# Mutations in a minibinder against a HEPN AbiU2-like domain-containing protein

The starting design is a 66-residue minibinder that lays two helices across a patch of helices and loops on its target, a HEPN AbiU2-like domain-containing protein from Alphaproteobacteria.

Target sequence: MPVLIEAIVCNVFGDFKVGDNTVYNADVLCELINKNEDGVFNKIIVMQIASIMEVAFAQIFYRARNFNVEGVPNISEDDRSSIADKQIDKLAVIIDNLRKYHILDEMGGDIYNELHKLRKYRNKIHIQSEIDIDGLPRDELDLFNDELRDWAISLNWNIMNYLAQNYSRPQHIRGYVSPINLPRLE

Starting design: MSRYEELEKQVEEIEQKMDELHAIYKAIDKKADLKESLKLEAEWERQRDKLYERLEKVLAEMKAEQ

Predicted starting complex, target first:
């Protein structure tokens, strides 16, 4: 499907340098898509998408842990105490905690399973990985096809817009507000 | 205890086991041998998937009780 590049204002980042690095990596993703002849970059596009979403999700828990007054939607004061006692820094752990605290529930009941699917594809960055993906081809040329790329693009666009609308930092607090260029399916 | 409250207790128990499994994952990350680390990670994935499947069943039953 045709891919458009559009900017969104996503004020989810509590750490300004992480926000800057996310803008940089989103621009790289857009370049990979623009130069993607015959799907040659499909695997790396999927990897880049997973990395961008991982960072955005991690910032939710970073803010919950570090920004007492500001708060984070759906995360109560008791929840913050629990979050402060554990380390939420690996994508598997991040996704399981997104579900535990109902962060993405409004996006539908399959969203967390979709994110774990993306995570398992991301884990294929280790070429000798033995991770099984539900009977899909082991041949990576067949695995990282255009349909998977388009699925990942759509998932990323929908989630990043959801976070921008529902998990942005409060309006009166200085935060990262630079636009992020992201791909979307037409 | 109502059926819904019994299910809520099961969710809490599964969530506690999930937290314990997440702690084990961090220990795998610290191993120096890449081949062993990947093998342990695959086993961890299988254990996590089983626990998640149990959680999904309980959550579906809780939804049906409402």
């Amino acid at each position: 499907m045709p891919v458009l590049i559009e900017a969104i204002v996503c004020n989810v980042f509590g750490d300004f340098k992480v926000g800057d690095n996310t803008v940089y990596n989103a621009d790289v993703l857009c370049e990979l898509i623009n130069k993607n002849e015959d799907g040659v970059f499909n695997k790396i596009i999927v990897m880049q998408i997973a990395s961008i979403m991982e960072v955005a999700f991690a910032q939710i828990f970073y803010r919950a842990r570090n920004f007492n007054v500001e708060g984070v939607p759906n995360i109560s004061e008791d929840d913050r105490s629990s979050i402060a006692d554990k380390q939420i820094d690996k994508l598997a752990v991040i996704i399981d905690n997104l579900r535990k605290y109902h962060i993405l529930d409004e996006m539908g009941g399959d969203i967390y399973n979709e994110l774990h699917k993306l995570r398992k594809y991301r884990n294929k960055i280790h070429i000798q990985s033995e991770i099984d993906i539900d009977g899909l081809p082991r041949d990576e040329l067949d695995l990282f096809n255009d349909e998977l790329r388009d699925w990942a693009i759509s998932l990323n666009w929908n989630i990043m817009n959801y976070l921008a609308q529902n998990y942005s930092r409060p309006q009166h607090i200085r935060g990262y507000v630079s636009p992020i260029n992201l791909p979307r399916l037409e | 205890m109502s059926r819904y409250e019994e299910l809520e207790k099961q969710v809490e128990e599964i969530e506690q086991k999930m937290d314990e499994l997440h702690a084990i994952y961090k220990a795998i990350d610290k191993k120096a041998d890449l081949k062993e680390s990947l093998k342990l990670e695959a086993e961890w994935e299988r254990q996590r998937d089983k626990l998640y499947e149990r959680l999904e069943k309980v959550l579906a039953e809780m939804k049906a009780e409402q």

On the binder's first helix, Glu15, Asp19, Lys26 and Asp29 form salt bridges with the target, while His22 rests on target Val93 and Asp96. On the second, Trp44 meets target Ala92, and Glu45, Arg48 and Asp49 pair with target Arg119, Asp96 and Lys120, respectively. All structures and binding effects described here are computed, and none has been tested by experiment.

Mutant 1. H22R with Y52N is computed to be strongly unfavorable relative to the starting design. Binder His22 originally hydrogen-bonds to target Asp96, and binder Tyr52 lies against target Arg99. Arginine may fit poorly in place of the ring, and asparagine offers less packing surface, but the mutant cannot be placed reliably enough to check.

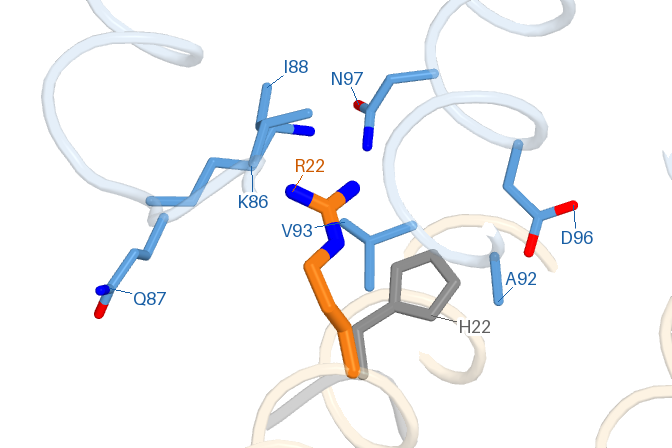
H22R overlaid on the earlier pose near target Val93 and Asp96, with the old side chain gray, the new one orange and target residues blue. Throughout, dashed lines are the polar contacts of just the one model drawn; the text follows the consensus of the predictions, so the two can differ.

Mutant 2. With E15V and Y52N, the modelled interface deteriorates. Valine cannot keep the salt bridge from binder Glu15 to target Arg99, the same residue that Tyr52 touches. Both mutations may loosen the hold on this arginine, although the new contacts are uncertain.

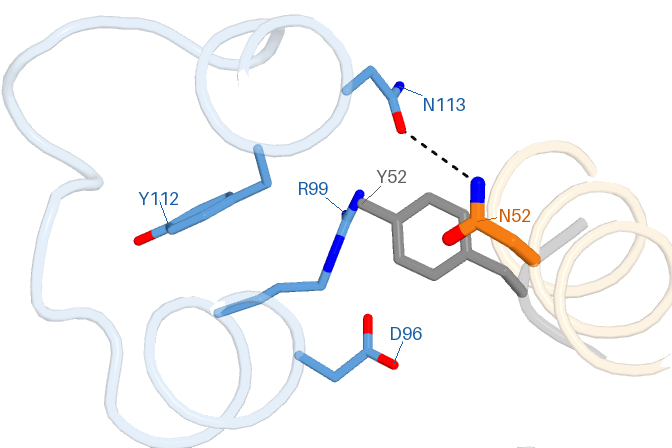
Y52N beside target Asp96, Arg99, Tyr112 and Asn113.

Mutant 3. D19R and D49L are expected to give a much weaker binder. Binder Asp19 pairs with target Lys86 and Lys100, and Asp49 with target Lys120. No dependable pose emerges, plausibly because one acid facing these lysines becomes positive and the other nonpolar.

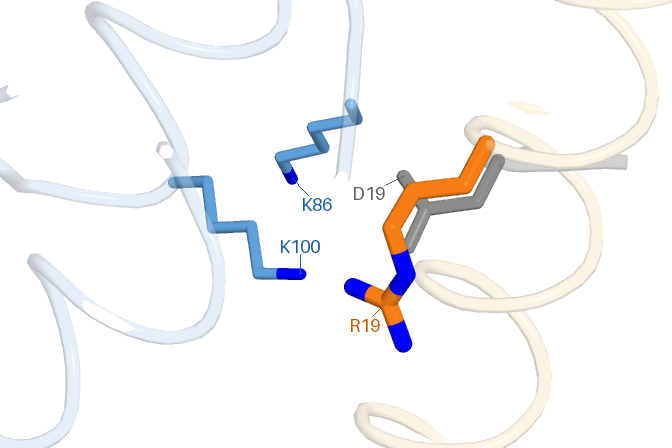
D19R superposed on the earlier pose, with target Lys86 and Lys100.

Mutant 4. E45R with L55F makes the modelled interface deteriorate sharply. A positive charge replaces the glutamate paired with target Arg119, and a bulky ring replaces the leucine against target Arg99. Repulsion or crowding could be responsible, but the mutant's placement is unresolved.

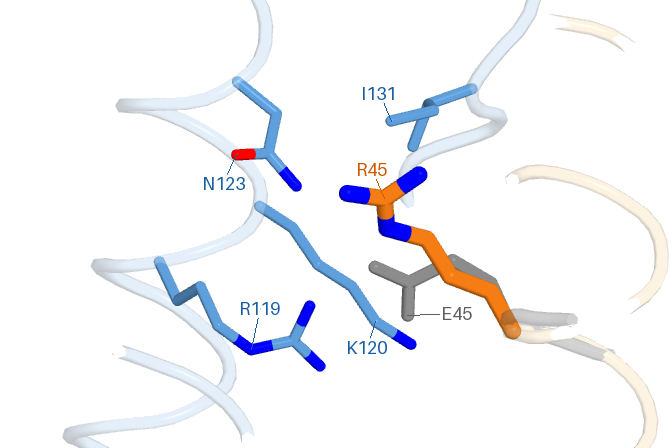
E45R on the earlier pose, near target Arg119, Lys120 and Asn123.

Mutant 5. The combination of D49Y and Y52T is computed to be highly unfavorable. It removes the charge that pairs with target Lys120 and the ring that lies on target Arg99. Without a trustworthy pose, these losses are only likely causes.

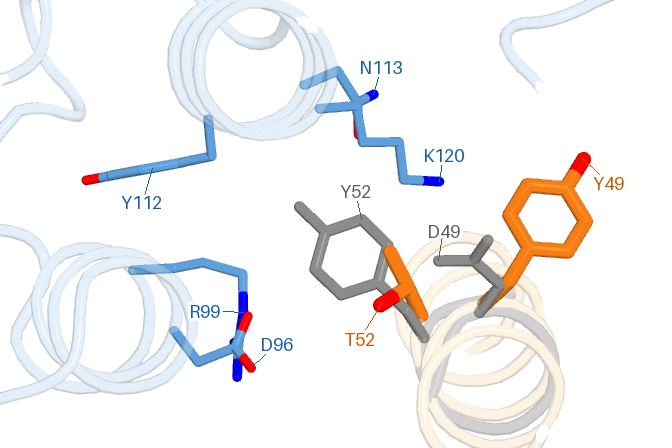
Y52T and D49Y overlaid on the earlier pose, with target Arg99, Asn113 and Lys120.

Mutant 6. A design carrying E41Y and L55R is expected to be a far weaker binder. Binder Glu41 only grazes target Asn123, whereas Leu55 leans on target Arg99. An arginine at 55 might repel that neighbor, though the mutant has no well-defined position on the target.

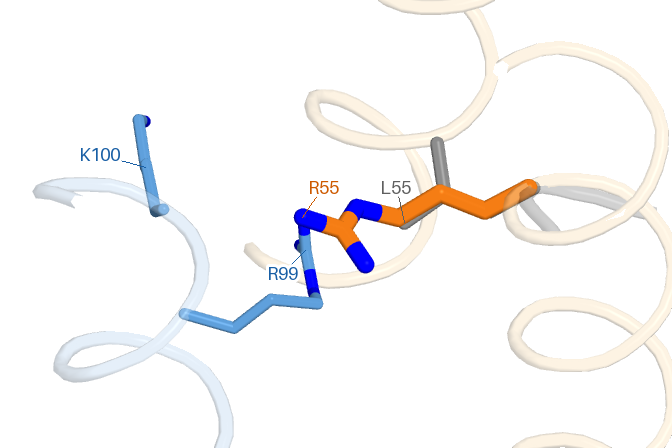
L55R on the earlier pose, beside target Arg99 and Lys100.

Mutant 7. Under D19E and E45Q, the modelled interface deteriorates greatly. The first lengthens the acid facing target Lys86 and Lys100, and the second neutralizes the partner of target Arg119. The pose becomes uncertain, suggesting that small differences in reach or charge matter here.

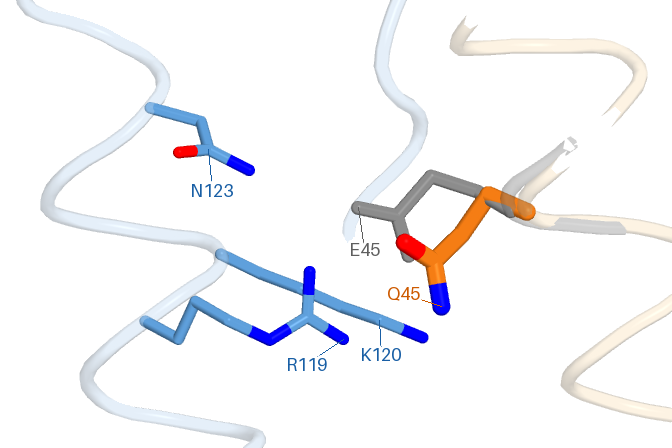
E45Q superposed on the earlier pose, with target Arg119, Lys120 and Asn123.

Mutant 8. H22Y with R48H is expected to be a much stronger binder than the starting design. Binder Tyr22 retains the contact with target Val93, adds Gln87 and Lys90, and hydrogen-bonds to Asp89 instead of Asp96. Binder His48 holds target Asp96 by a hydrogen bond instead of a salt bridge and gives up His116, probably relieving repulsion between the former arginine and target Arg119. Binder Glu41 also takes over from Asp29 in pairing with target Lys90. The two mutations cannot be credited separately, and both are carried forward in the best design so far.

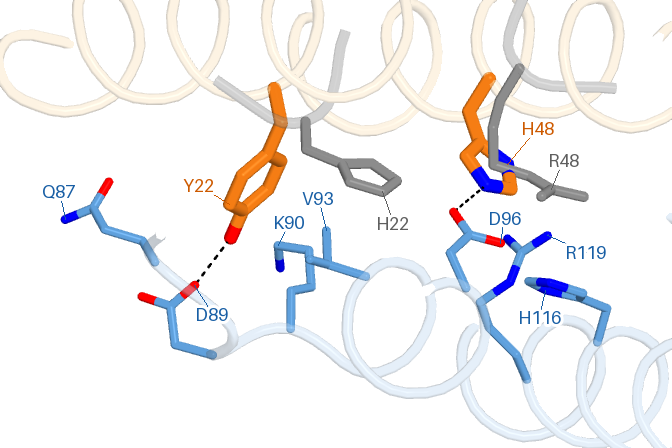
H22Y and R48H among target Gln87, Asp89, Lys90, Asp96 and Arg119.

Mutant 9. Adding E45Q and E61K to this design is computed to be strongly unfavorable. Binder Gln45 still hydrogen-bonds to target Asn123 and now touches Ile131, but the salt bridge to Arg119 becomes a hydrogen bond. Binder position 61 makes no lasting target contact in either form, so the lost charge at 45 is the likelier cause.

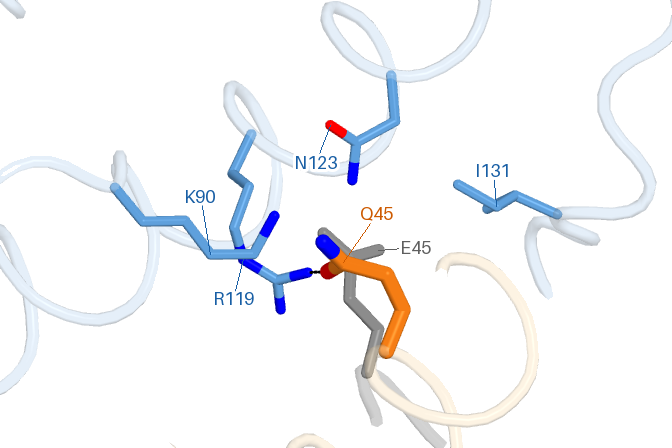
E45Q with target Lys90, Arg119, Asn123 and Ile131.

Mutant 10. When D19E and E45Q are applied to the best design so far, the modelled interface deteriorates markedly. Binder Glu19 forms a salt bridge with target Lys86, which Asp19 hardly reaches in this background, but Gln45 gives up the one with target Arg119. Binder Tyr22 also shifts its hydrogen bond from target Asp89 to Asp96. The new ion pair apparently fails to compensate.

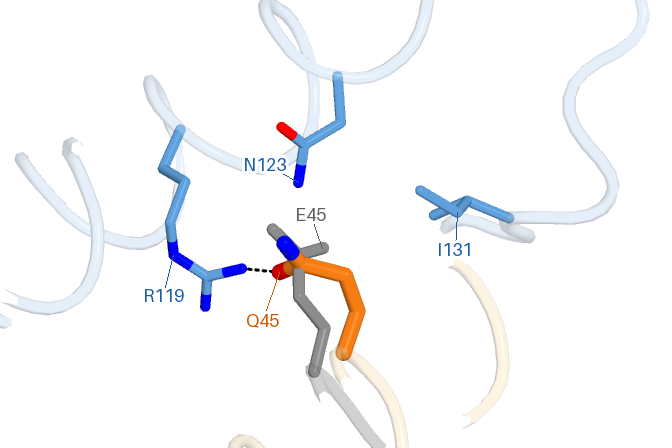
E45Q beside target Arg119, Asn123 and Ile131.

Mutant 11. With Y25F and W44F, the modelled interface improves. Binder Phe25 only brushes target Lys90, on which the tyrosine rested, and Phe44 keeps Lys90 while losing target Ala92 and Val93. Binder His48 now reaches target Ala92, and binder Met18 meets target Asp96, so the smaller side chains may let their neighbors settle closer. Both mutations join the best design so far.

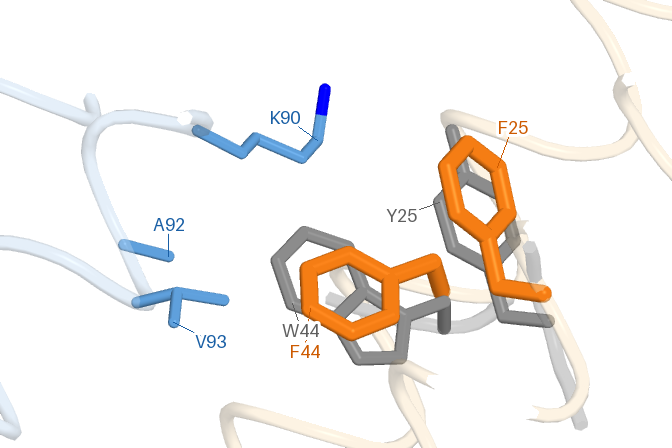
W44F and Y25F near target Lys90, Ala92 and Val93.

Mutant 12. Y22H with L38K is expected to be a weaker binder. Binder His22 preserves the tyrosine's partners and adds a hydrogen bond to the backbone of target Gln87, while Lys38 loses only a marginal contact with target His126. These contacts do not explain the decline.

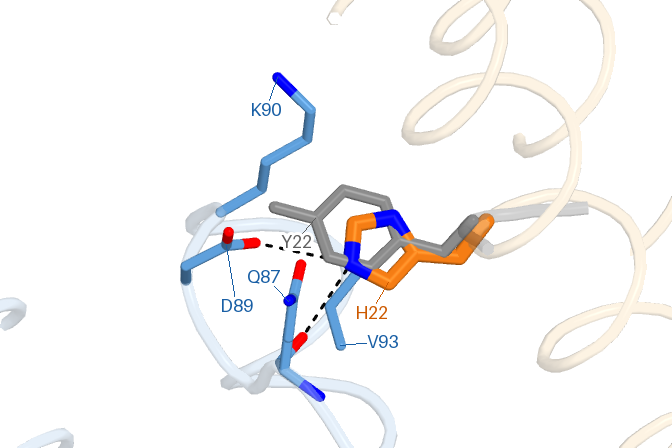
Y22H with target Gln87, Asp89, Lys90 and Val93.

Mutant 13. Together, K26I and E45R are computed to be very unfavorable. The salt bridges to target Asp89 and Arg119 disappear, and the binder adopts another pose. There Ile26 contacts target Asp15 and Phe16, and Arg45 pairs with target Glu70 but lies near the like charge of Arg169.

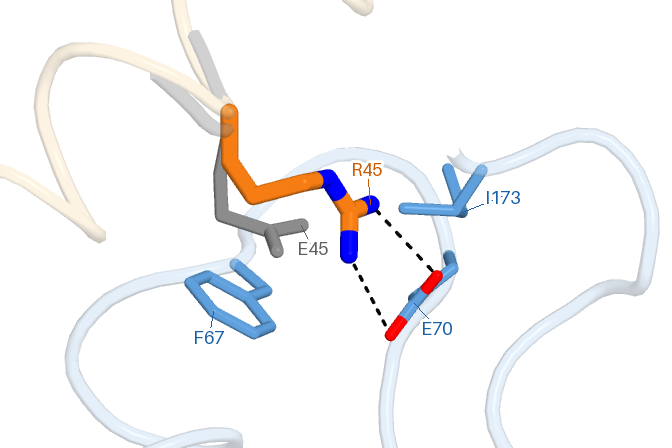
E45R near target Phe67, Glu70 and Ile173, with the old binder overlaid on the new pose.

Mutant 14. F44Y and E45R cause the modelled interface to deteriorate severely. The binder again moves, with position 44 exchanging target Lys90 for Phe16, and position 45 exchanging target Arg119 and Asn123 for Phe67 and Glu70. The charge reversal shared with mutant 13 probably destabilizes the original pose.

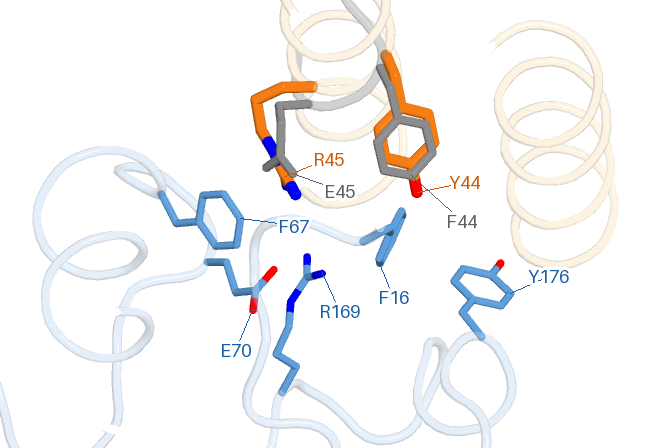
E45R and F44Y near target Phe16, Phe67, Glu70 and Arg169, with the old binder overlaid on the new pose.

Mutant 15. From Y22I and E56A, a much weaker binder is expected. Binder Ile22 retains only target Val93, losing Gln87, Lys90 and the hydrogen bond to Asp89. Binder Ala56 cannot replace the glutamate's hydrogen bond to target Asn113, and Asp19 loses its salt bridge to target Lys86. Shorter, nonpolar side chains seem ill suited to these polar partners.

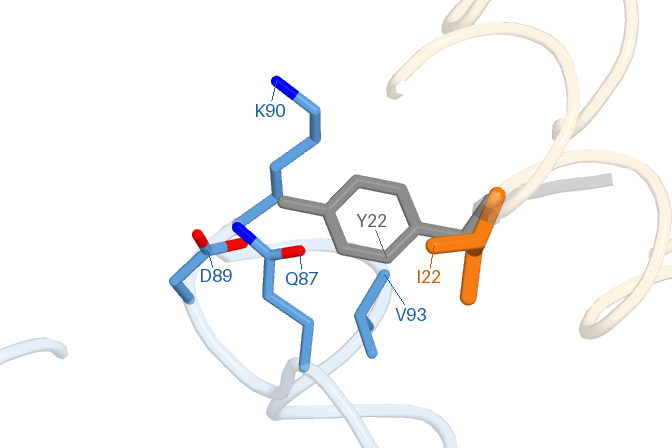
Y22I beside target Gln87, Asp89, Lys90 and Val93.

Mutant 16. E41Q with Y52H is computed to be strongly unfavorable. Binder Gln41 scarcely meets target Lys90, with which the glutamate formed a salt bridge. Binder His52 stays against target His116 but hydrogen-bonds to it instead of Asn113, and binder Met18 leaves target Asp96. Either mutation could account for the decline.

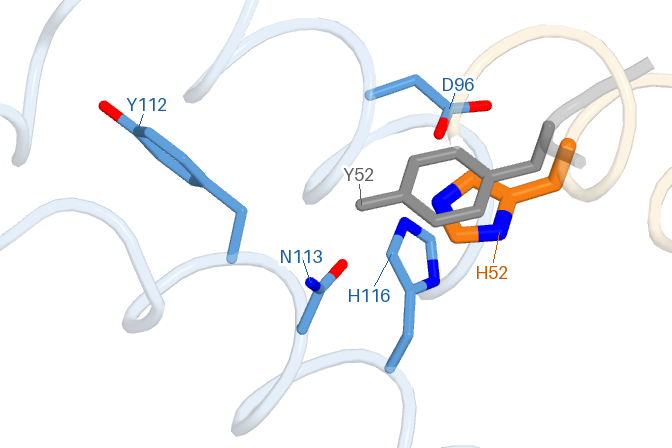
Y52H with target Asp96, Tyr112, Asn113 and His116.

The best design overall is mutant 11, carrying H22Y, Y25F, W44F and R48H. Its interface is modelled with confidence, and it is expected to be a much stronger binder than the starting design.

Final design: MSRYEELEKQVEEIEQKMDELYAIFKAIDKKADLKESLKLEAEFERQHDKLYERLEKVLAEMKAEQ

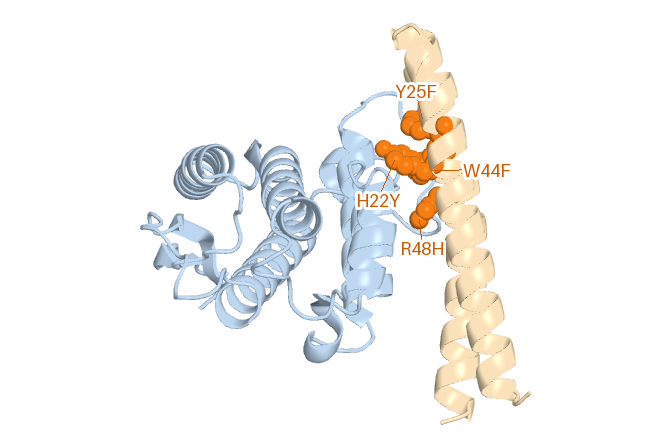
The final complex, with the target pale blue, the binder pale orange and the mutated side chains as orange spheres.

Against this target, the predictions favor acidic side chains facing its lysines and arginines. Binder Glu45, paired with target Arg119, has the most support: every mutant with glutamine or arginine there fares much worse, although each carries a second mutation. Binder Glu15, Asp19, Glu41 and Asp49 extend the pattern to target Arg99, Lys86, Lys90 and Arg119, respectively, while binder Lys26 complements target Asp89.

Between these charges, the predictions favor rings that both pack and hydrogen-bond: binder Tyr22 toward target Asp89, His48 on target Asp96, and Tyr52 at target His116 and Asn113, the last also held by binder Glu56. Phenylalanines at binder positions 25 and 44 are favored as a pair, and Leu55 supplies packing against target Arg99. The models argue against neutralizing or reversing the interface acids, placing positive charge near target Arg119, and exchanging the tyrosines at 22 and 52 for smaller residues.